Scientist: How does a small helical binder grip a surface where aromatic and aliphatic side chains lie among glycines and charged groups? That is the problem posed by this site on a rhodanese domain-containing protein from Rhodobacterales.

The target sequence is: MTFTRRHIMALLAAVPFQSLATQSTAQSSDIWSATDSYAALSKGDIRMLDIRTPPEWAETGVAKGAWPVNLHDRSFGKRLFAAQELAQGRPVALICATGGRTGGVLGYLRQSAFAGFIDVSEGMMGSPAGPGWLKLGLPIVPAAEALAALPDVLRA

The starting design, a 68-residue minibinder, is: ETQEEKDKRELREIMKKYGPNLFRMVREQLRKRLAEAGSEEERKKYRRLLKTNPEPDAEYEPEELEQQ

Predicted structure:
């Protein structure tokens, strides 16, 4: 059961409404579609990490505007929180192939009360959440271009 | 293999291989936030979170909350 009370908060509250306005989909406020994520990324409202592996980046390209940061890197945690600092208060979205990797990492972070991350659960290749970045025709760049654009603090 | 089966397999592989790094990452960040906290309420929050988070050498078994 992924949604137990998806509309209850919109039904109840008025006073903390700036919190509740964002909670009109509060259970899904940290799970975004690929389309919404790209729109926000292209406007500069969020940052994005592609946490897949180098062979995966080479095969498909990287989502345009995303920072390639390999989940299997020993320094992943350091690079993740550095990305959050670079985001300067903006959410940091994570995308992988099919949502399994991002779901696991972000589920754990959420249980530890870390906020500010978005799960693009459709992934690059699609999942039950939707068709995914590639099938939707959202922009990609070659892996070499994405790596060249990576800020120094996010390099292994 | 279905997409759900693939997702579950990838989650297990990630937690088997990278769980200790996740524990270390989270605990280091919680310590940093505790050190930078500007109020006693924030310090109590981060102390509590550090108390409940596993140590990097702890055995981690992913909770199957979505399956139950």
């Amino acid at each position: 059961m992924t949604f137990t009370r998806r509309h209850i908060m919109a039904l109840l509250a008025a006073v903390p409404f700036q919190s509740l306005a964002t909670q009109s989909t509060a259970q899904s406020s940290d799970i975004w579609s690929a389309t919404d994520s790209y729109a926000a990324l292209s406007k500069g409202d969020i940052r994005m990490l592609d946490i897949r592996t180098p062979p995966e980046w080479a095969e498909t390209g990287v989502a345009k505007g995303a920072w390639p940061v390999n989940l299997h890197d020993r320094s992943f945690g350091k690079r993740l929180f550095a990305a959050q600092e670079l985001a300067q208060g903006r959410p940091v979205a994570l995308i992988c192939a099919t949502g399994g990797r991002t779901g696991g990492v972000l589920g754990y972070l959420r249980q530890s009360a870390f906020a500010g991350f978005i799960d693009v659960s459709e992934g690059m290749m699609g999942s039950p959440a939707g068709p995914g970045w590639l099938k939707l025709g959202l922009p990609i760049v070659p892996a070499a271009e994405a790596l060249a654009a990576l800020p120094d603090v996010l390099r292994a | 293999e279905t997409q759900e089966e693939k997702d579950k397999r990838e989650l297990r592989e990630i937690m088997k291989k990278y769980g200790p790094n996740l524990f270390r990452m989270v605990r280091e960040q919680l310590r940093k936030r505790l050190a930078e906290a500007g109020s006693e309420e924030e310090r109590k929050k981060y102390r509590r979170l550090l108390k409940t988070n596993p140590e990097p050498d702890a055995e981690y078994e992913p909770e199957e909350l979505e399956q139950q």

Colleague: The binder lays its first helix across the site, from target T98 at one end to F81 and F114 at the other, with further contacts from its second helix and a loop. The structures are all models, and the effects on binding are computed from them, not measured. Each mutant is compared with the baseline, the best design so far.

Scientist: True or false: D7N, in the first helix, changes binding very little.

Colleague: True, as predicted. Binder D7 hydrogen-bonds to target T98, whereas the neutral asparagine only grazes G100. The pose shifts and binder Q3 also leaves T98, so these contacts seem dispensable in the starting design.

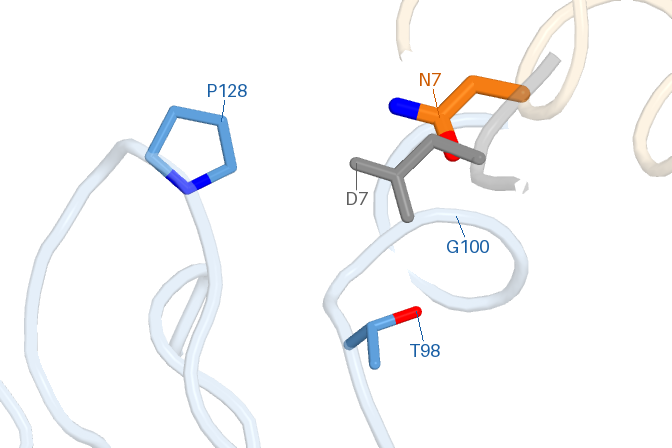
D7N near target T98 and G100, with the old side chain gray, the new one orange and target residues blue. Throughout, dashed lines are the polar contacts of just the one model drawn; only those that persist from model to model count as bonds in the text.

Scientist: Would the binder bind better or worse after L49F, in the second helix?

Colleague: Worse, the prediction says. The leucine rests against target S112 and A113. With phenylalanine, the model cannot place the binder reliably. A rigid ring may be awkward against these small residues, but that is an inference.

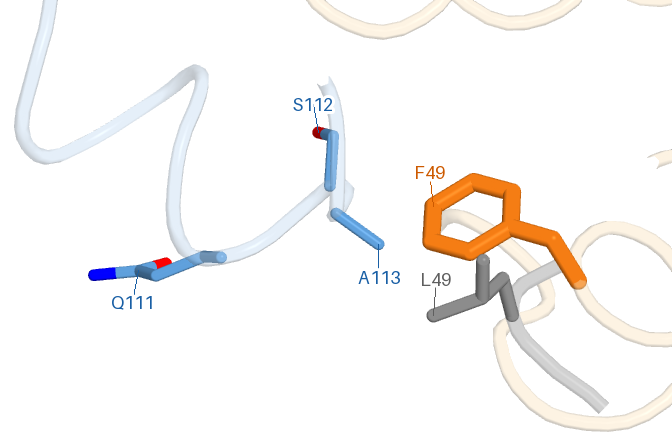
L49F beside target Q111, S112 and A113.

Scientist: Does Y18L, in the first helix, make it a weaker binder?

Colleague: No, predicted binding is about unchanged. The tyrosine lies against target H72, while leucine finds L71 and V105. The pose moves, separating binder Q3 from T98 and breaking the salt bridge from binder K32 to target E85. The new hydrophobic packing may offset those losses.

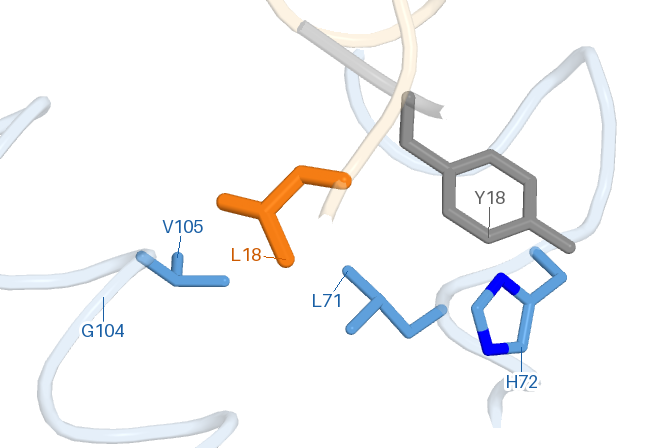
Y18L with target L71, H72 and V105.

Scientist: Is complex formation favoured or disfavoured by L49R?

Colleague: Neither, in the model, so the starting design remains the baseline. Arginine keeps the leucine's contact with target A113 and gives up S112. Perhaps a flexible chain, even a charged one, can adapt where a phenyl ring cannot.

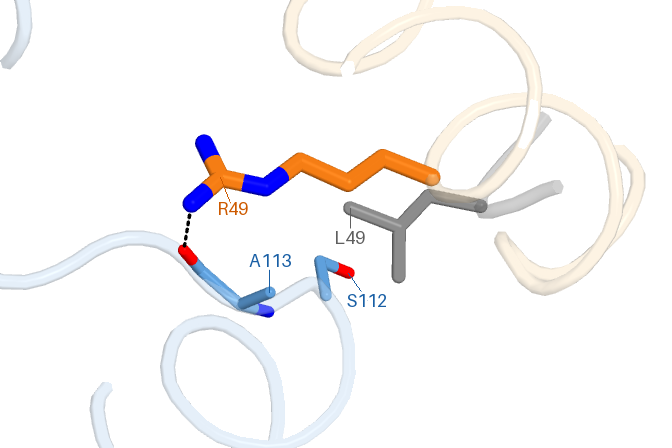
L49R beside target S112 and A113.

Scientist: Does the L11F/I14V mutant, with both edits in the first helix, outperform the baseline?

Colleague: Yes, by a wide predicted margin, and it becomes the baseline. Binder L11 touches target G104, while F11 spreads over R101, G104 and V105. Glycine has no side chain, so it plausibly leaves room for a ring to lie against the target helix. V14 keeps the isoleucine's contact with L71 and adds H72, which binder E10 now meets too. The edits come together, so neither can take the credit alone.

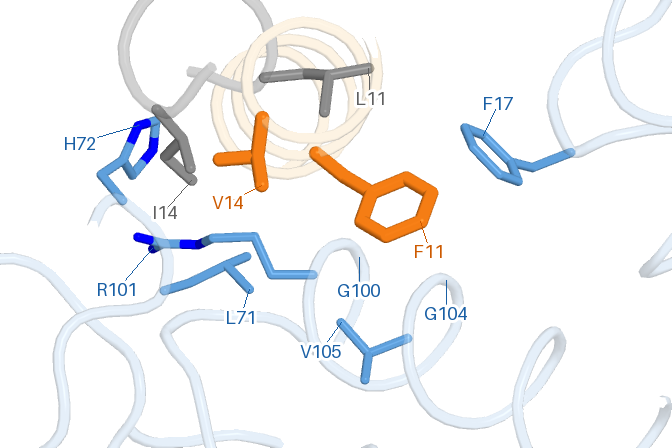
L11F/I14V among target L71, H72, R101, G104 and V105.

Scientist: True or false: M25E, further along that helix, would boost affinity.

Colleague: True, predicted affinity goes up, and the edit is carried forward. Glutamate keeps the methionine's packing on target G77, K78 and F81 and adds a salt bridge to K78. That pairing probably helps, since it comes without sacrificing the packing. Elsewhere, binder N21 gains contact with target R74, while binder R33 loses a hydrogen bond to Q84.

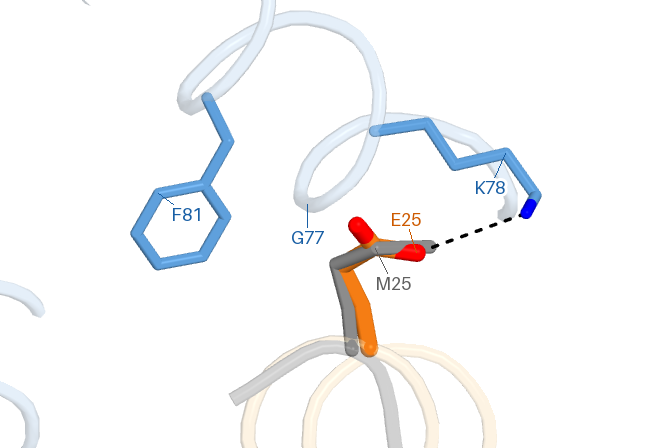
M25E against target G77, K78 and F81.

Scientist: True or false: N53G, in a binder loop, makes little difference to binding.

Colleague: True, according to the model. The asparagine hydrogen-bonds to target Y108 and S112, and glycine makes no lasting contact. Such bonds may add little when water can satisfy the same groups.

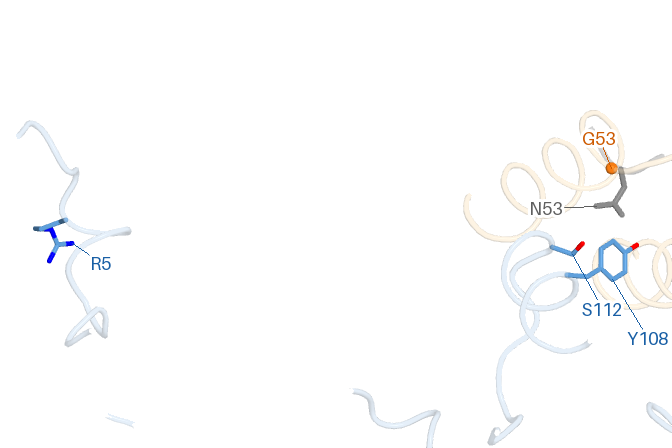
N53G near target Y108 and S112.

Scientist: Better or worse after Q67E, in the third helix?

Colleague: Neither, binding is expected to be similar. Neither the glutamine nor the glutamate holds a contact with the target, so the added charge has no steady partner there.

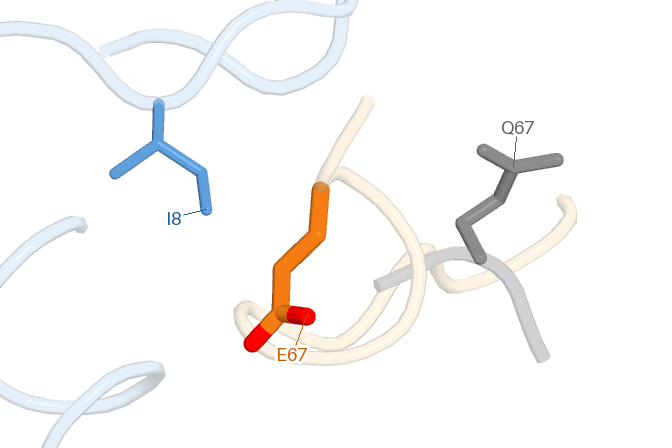
Q67E with target I8, the old binder laid onto the new pose.

Scientist: Does E4Q, near the start of the first helix, weaken binding?

Colleague: No, computed binding stays about the same. Glutamine keeps the contact with target T98 and adds P128. Binder D7 gains hydrogen bonds to the backbone of G99 and G100 and is no longer close to the like charge of target E56. That looks helpful, and the contacts do not explain the lack of gain.

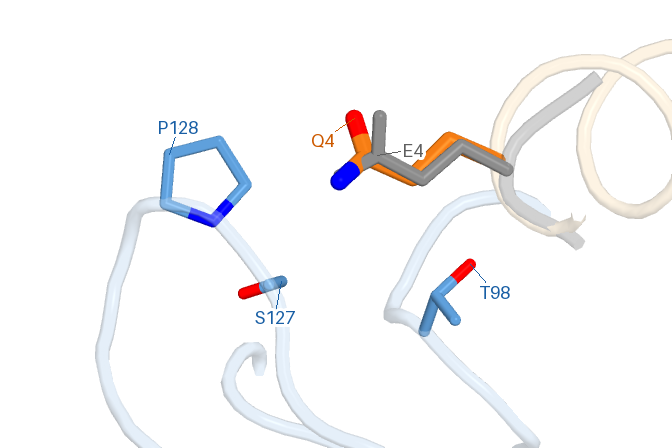
E4Q near target T98, S127 and P128.

Scientist: Does L30S, late in the first helix, favour or disfavour the complex?

Colleague: It strongly disfavours it, by prediction. Leucine sits against the ring of target F114, which the short, polar serine hardly reaches. Binder N53 also loses its hydrogen bond to S112, while binder R33 regains one to Q84. The lost hydrophobic cover on F114 is the likeliest cause.

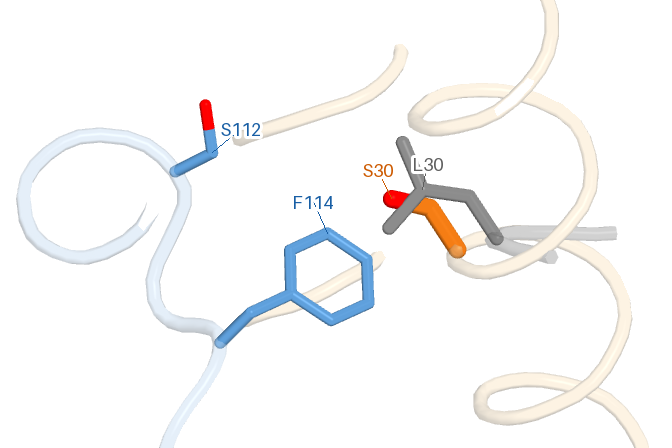
L30S beside target S112 and F114.

Scientist: Does the E10A mutant, also in the first helix, outperform the baseline?

Colleague: No, they are predicted to perform alike. Binder E10 forms a salt bridge with target R101 but also lies near the negative charge of target E56. Alanine still touches R101 and removes both attraction and repulsion, which may roughly cancel.

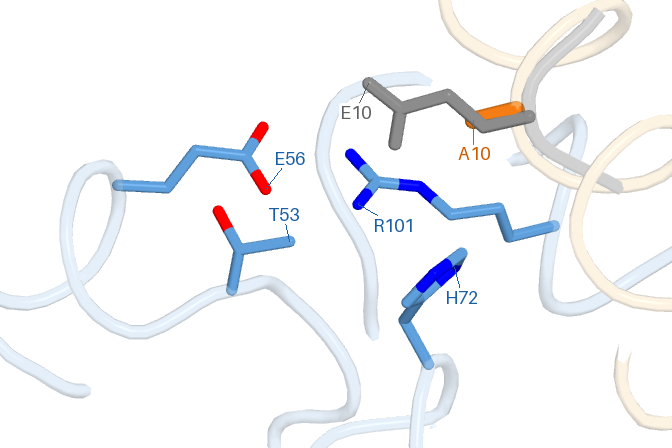
E10A near target E56, H72 and R101.

Scientist: True or false: E25P would raise affinity.

Colleague: False, predicted affinity falls sharply. The glutamate packs against target G77, K78 and F81, and no dependable pose emerges with proline. Proline cannot pair with K78, and it lacks the backbone NH that a helix needs, so it may distort the binder's main contact surface.

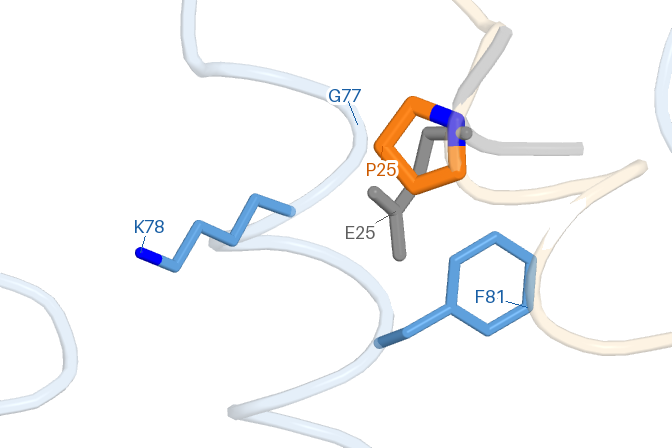
E25P beside target G77, K78 and F81.

Scientist: True or false: Q67T leaves binding much as it is.

Colleague: True, in the prediction. Threonine, like glutamine and glutamate at this position, has no persistent contact with the target.

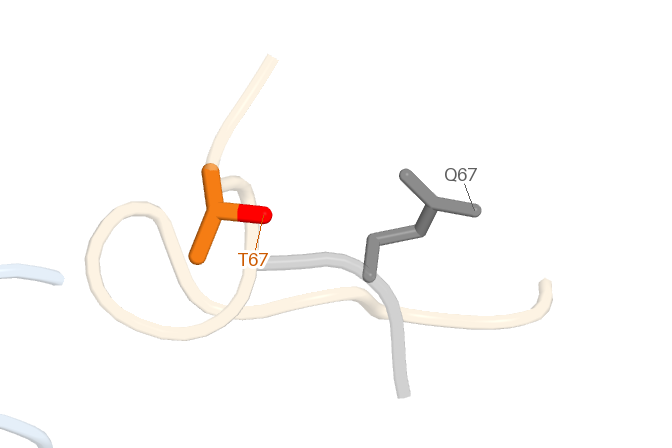
Q67T, with the old binder laid onto the new pose and no target residue close enough to draw.

Scientist: Would binding be better or worse after V26L, in the first helix?

Colleague: Better, the model predicts, and this mutant becomes the baseline. Valine touches target F81, Y108 and F114, while leucine keeps just the phenylalanines. Around it, binder F11 gains Y108, binder L22 and N53 lose it, and binder D7 bonds to the backbone of G99 and G100, clear of target E56. Leucine's longer reach and greater helix preference may seat the helix better. The D7 changes alone are an unlikely explanation, since they also appear with E4Q.

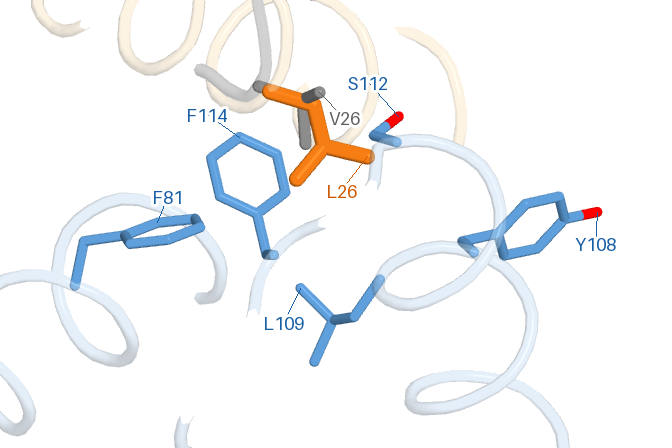
V26L among target F81, Y108 and F114.

Scientist: Does P56E, in a binder loop, make binding weaker?

Colleague: No, it is expected to stay level. Neither proline nor glutamate settles against the target, so the extra flexibility and charge seem to matter little here.

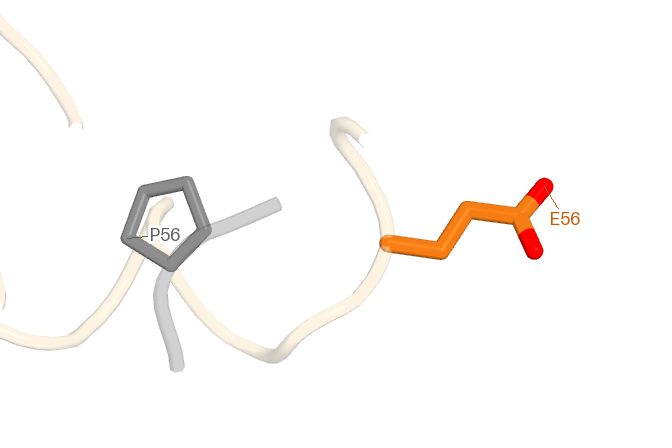
P56E, with the old binder laid onto the new pose and no target residue near enough to show.

Scientist: Is complex formation favoured or disfavoured by E10I?

Colleague: Neither, as computed. Isoleucine packs against target R101, dropping both the glutamate's salt bridge and its repulsion from target E56. As with alanine, those changes may balance, and the extra hydrophobic bulk brings no evident benefit.

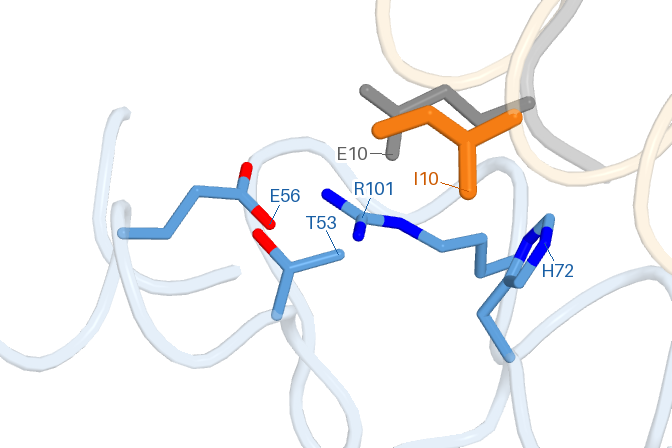
E10I near target E56, H72 and R101.

Scientist: Does the M15F mutant, in the first helix, outperform the baseline?

Colleague: No, it is predicted to underperform badly. Both side chains touch target Y108, but with phenylalanine the pose shifts. Binder E4 leaves T98, and binder D7 loses its bonds to the G99 and G100 backbone. The stiff ring may push the helix out of position where methionine can bend to fit.

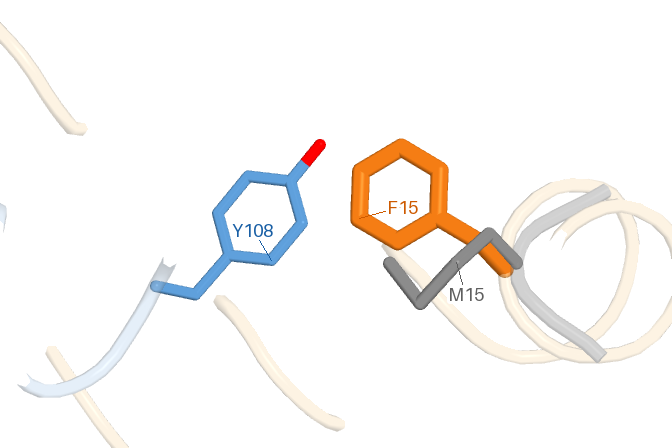
M15F against target Y108.

Scientist: True or false: F11V/E59K, in the first helix and a loop, would boost affinity.

Colleague: False, modelled affinity drops a long way. Binder F11 covers target R101, G104, V105 and Y108, while valine keeps only R101. Binder E59 just brushes target R74, and lysine makes no stable contact. Binder E4 also loses T98, and binder D7 loses its packing on R101 and its bond to the G99 backbone. Losing the ring is the more plausible cause, although the charge reversal cannot be ruled out.

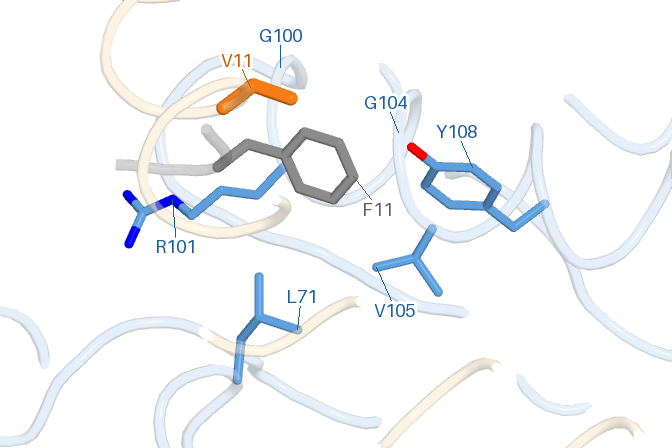
The F11V edit, with target R101, G104, V105 and Y108.

Scientist: Which design comes out best overall?

Colleague: The one carrying L11F/I14V/M25E/V26L. It is predicted to bind far better than the starting design, with a confidently modelled interface.

Its sequence is: ETQEEKDKREFREVMKKYGPNLFRELREQLRKRLAEAGSEEERKKYRRLLKTNPEPDAEYEPEELEQQ

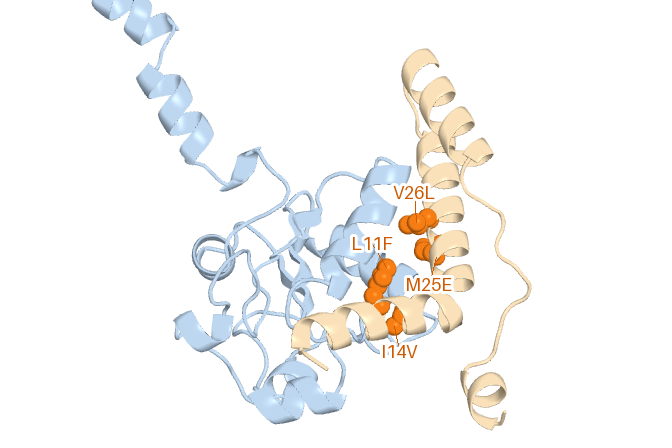
The whole final complex, with the target pale blue, the binder pale orange and the side chains that differ from the start as orange spheres.

Scientist: So what does this target want from a binder?

Colleague: The predictions favour a continuous helix with well-fitted hydrophobic side chains. They favour phenylalanine at binder position 11, over target G104 and its neighbours, together with valine at 14 against L71 and H72, though that pair's contributions are not separated. Flexible methionine at 15 suits target Y108. Leucine at 26 meets F81 and F114, and leucine at 30 covers F114. At 25, glutamate supplies both packing and a charge to match target K78.

Polar contacts are otherwise less decisive. Binder D7 is well bonded to the target's T98 to R101 stretch in the final model, yet asparagine is tolerated there in the starting design. Binder positions 4, 10, 18, 53, 56 and 67 accept the substitutions tried with little predicted effect.

The predictions argue against phenylalanine at binder positions 15 or 49, proline at 25, a small polar residue at 30 and, probably, shrinking the side chain at 11.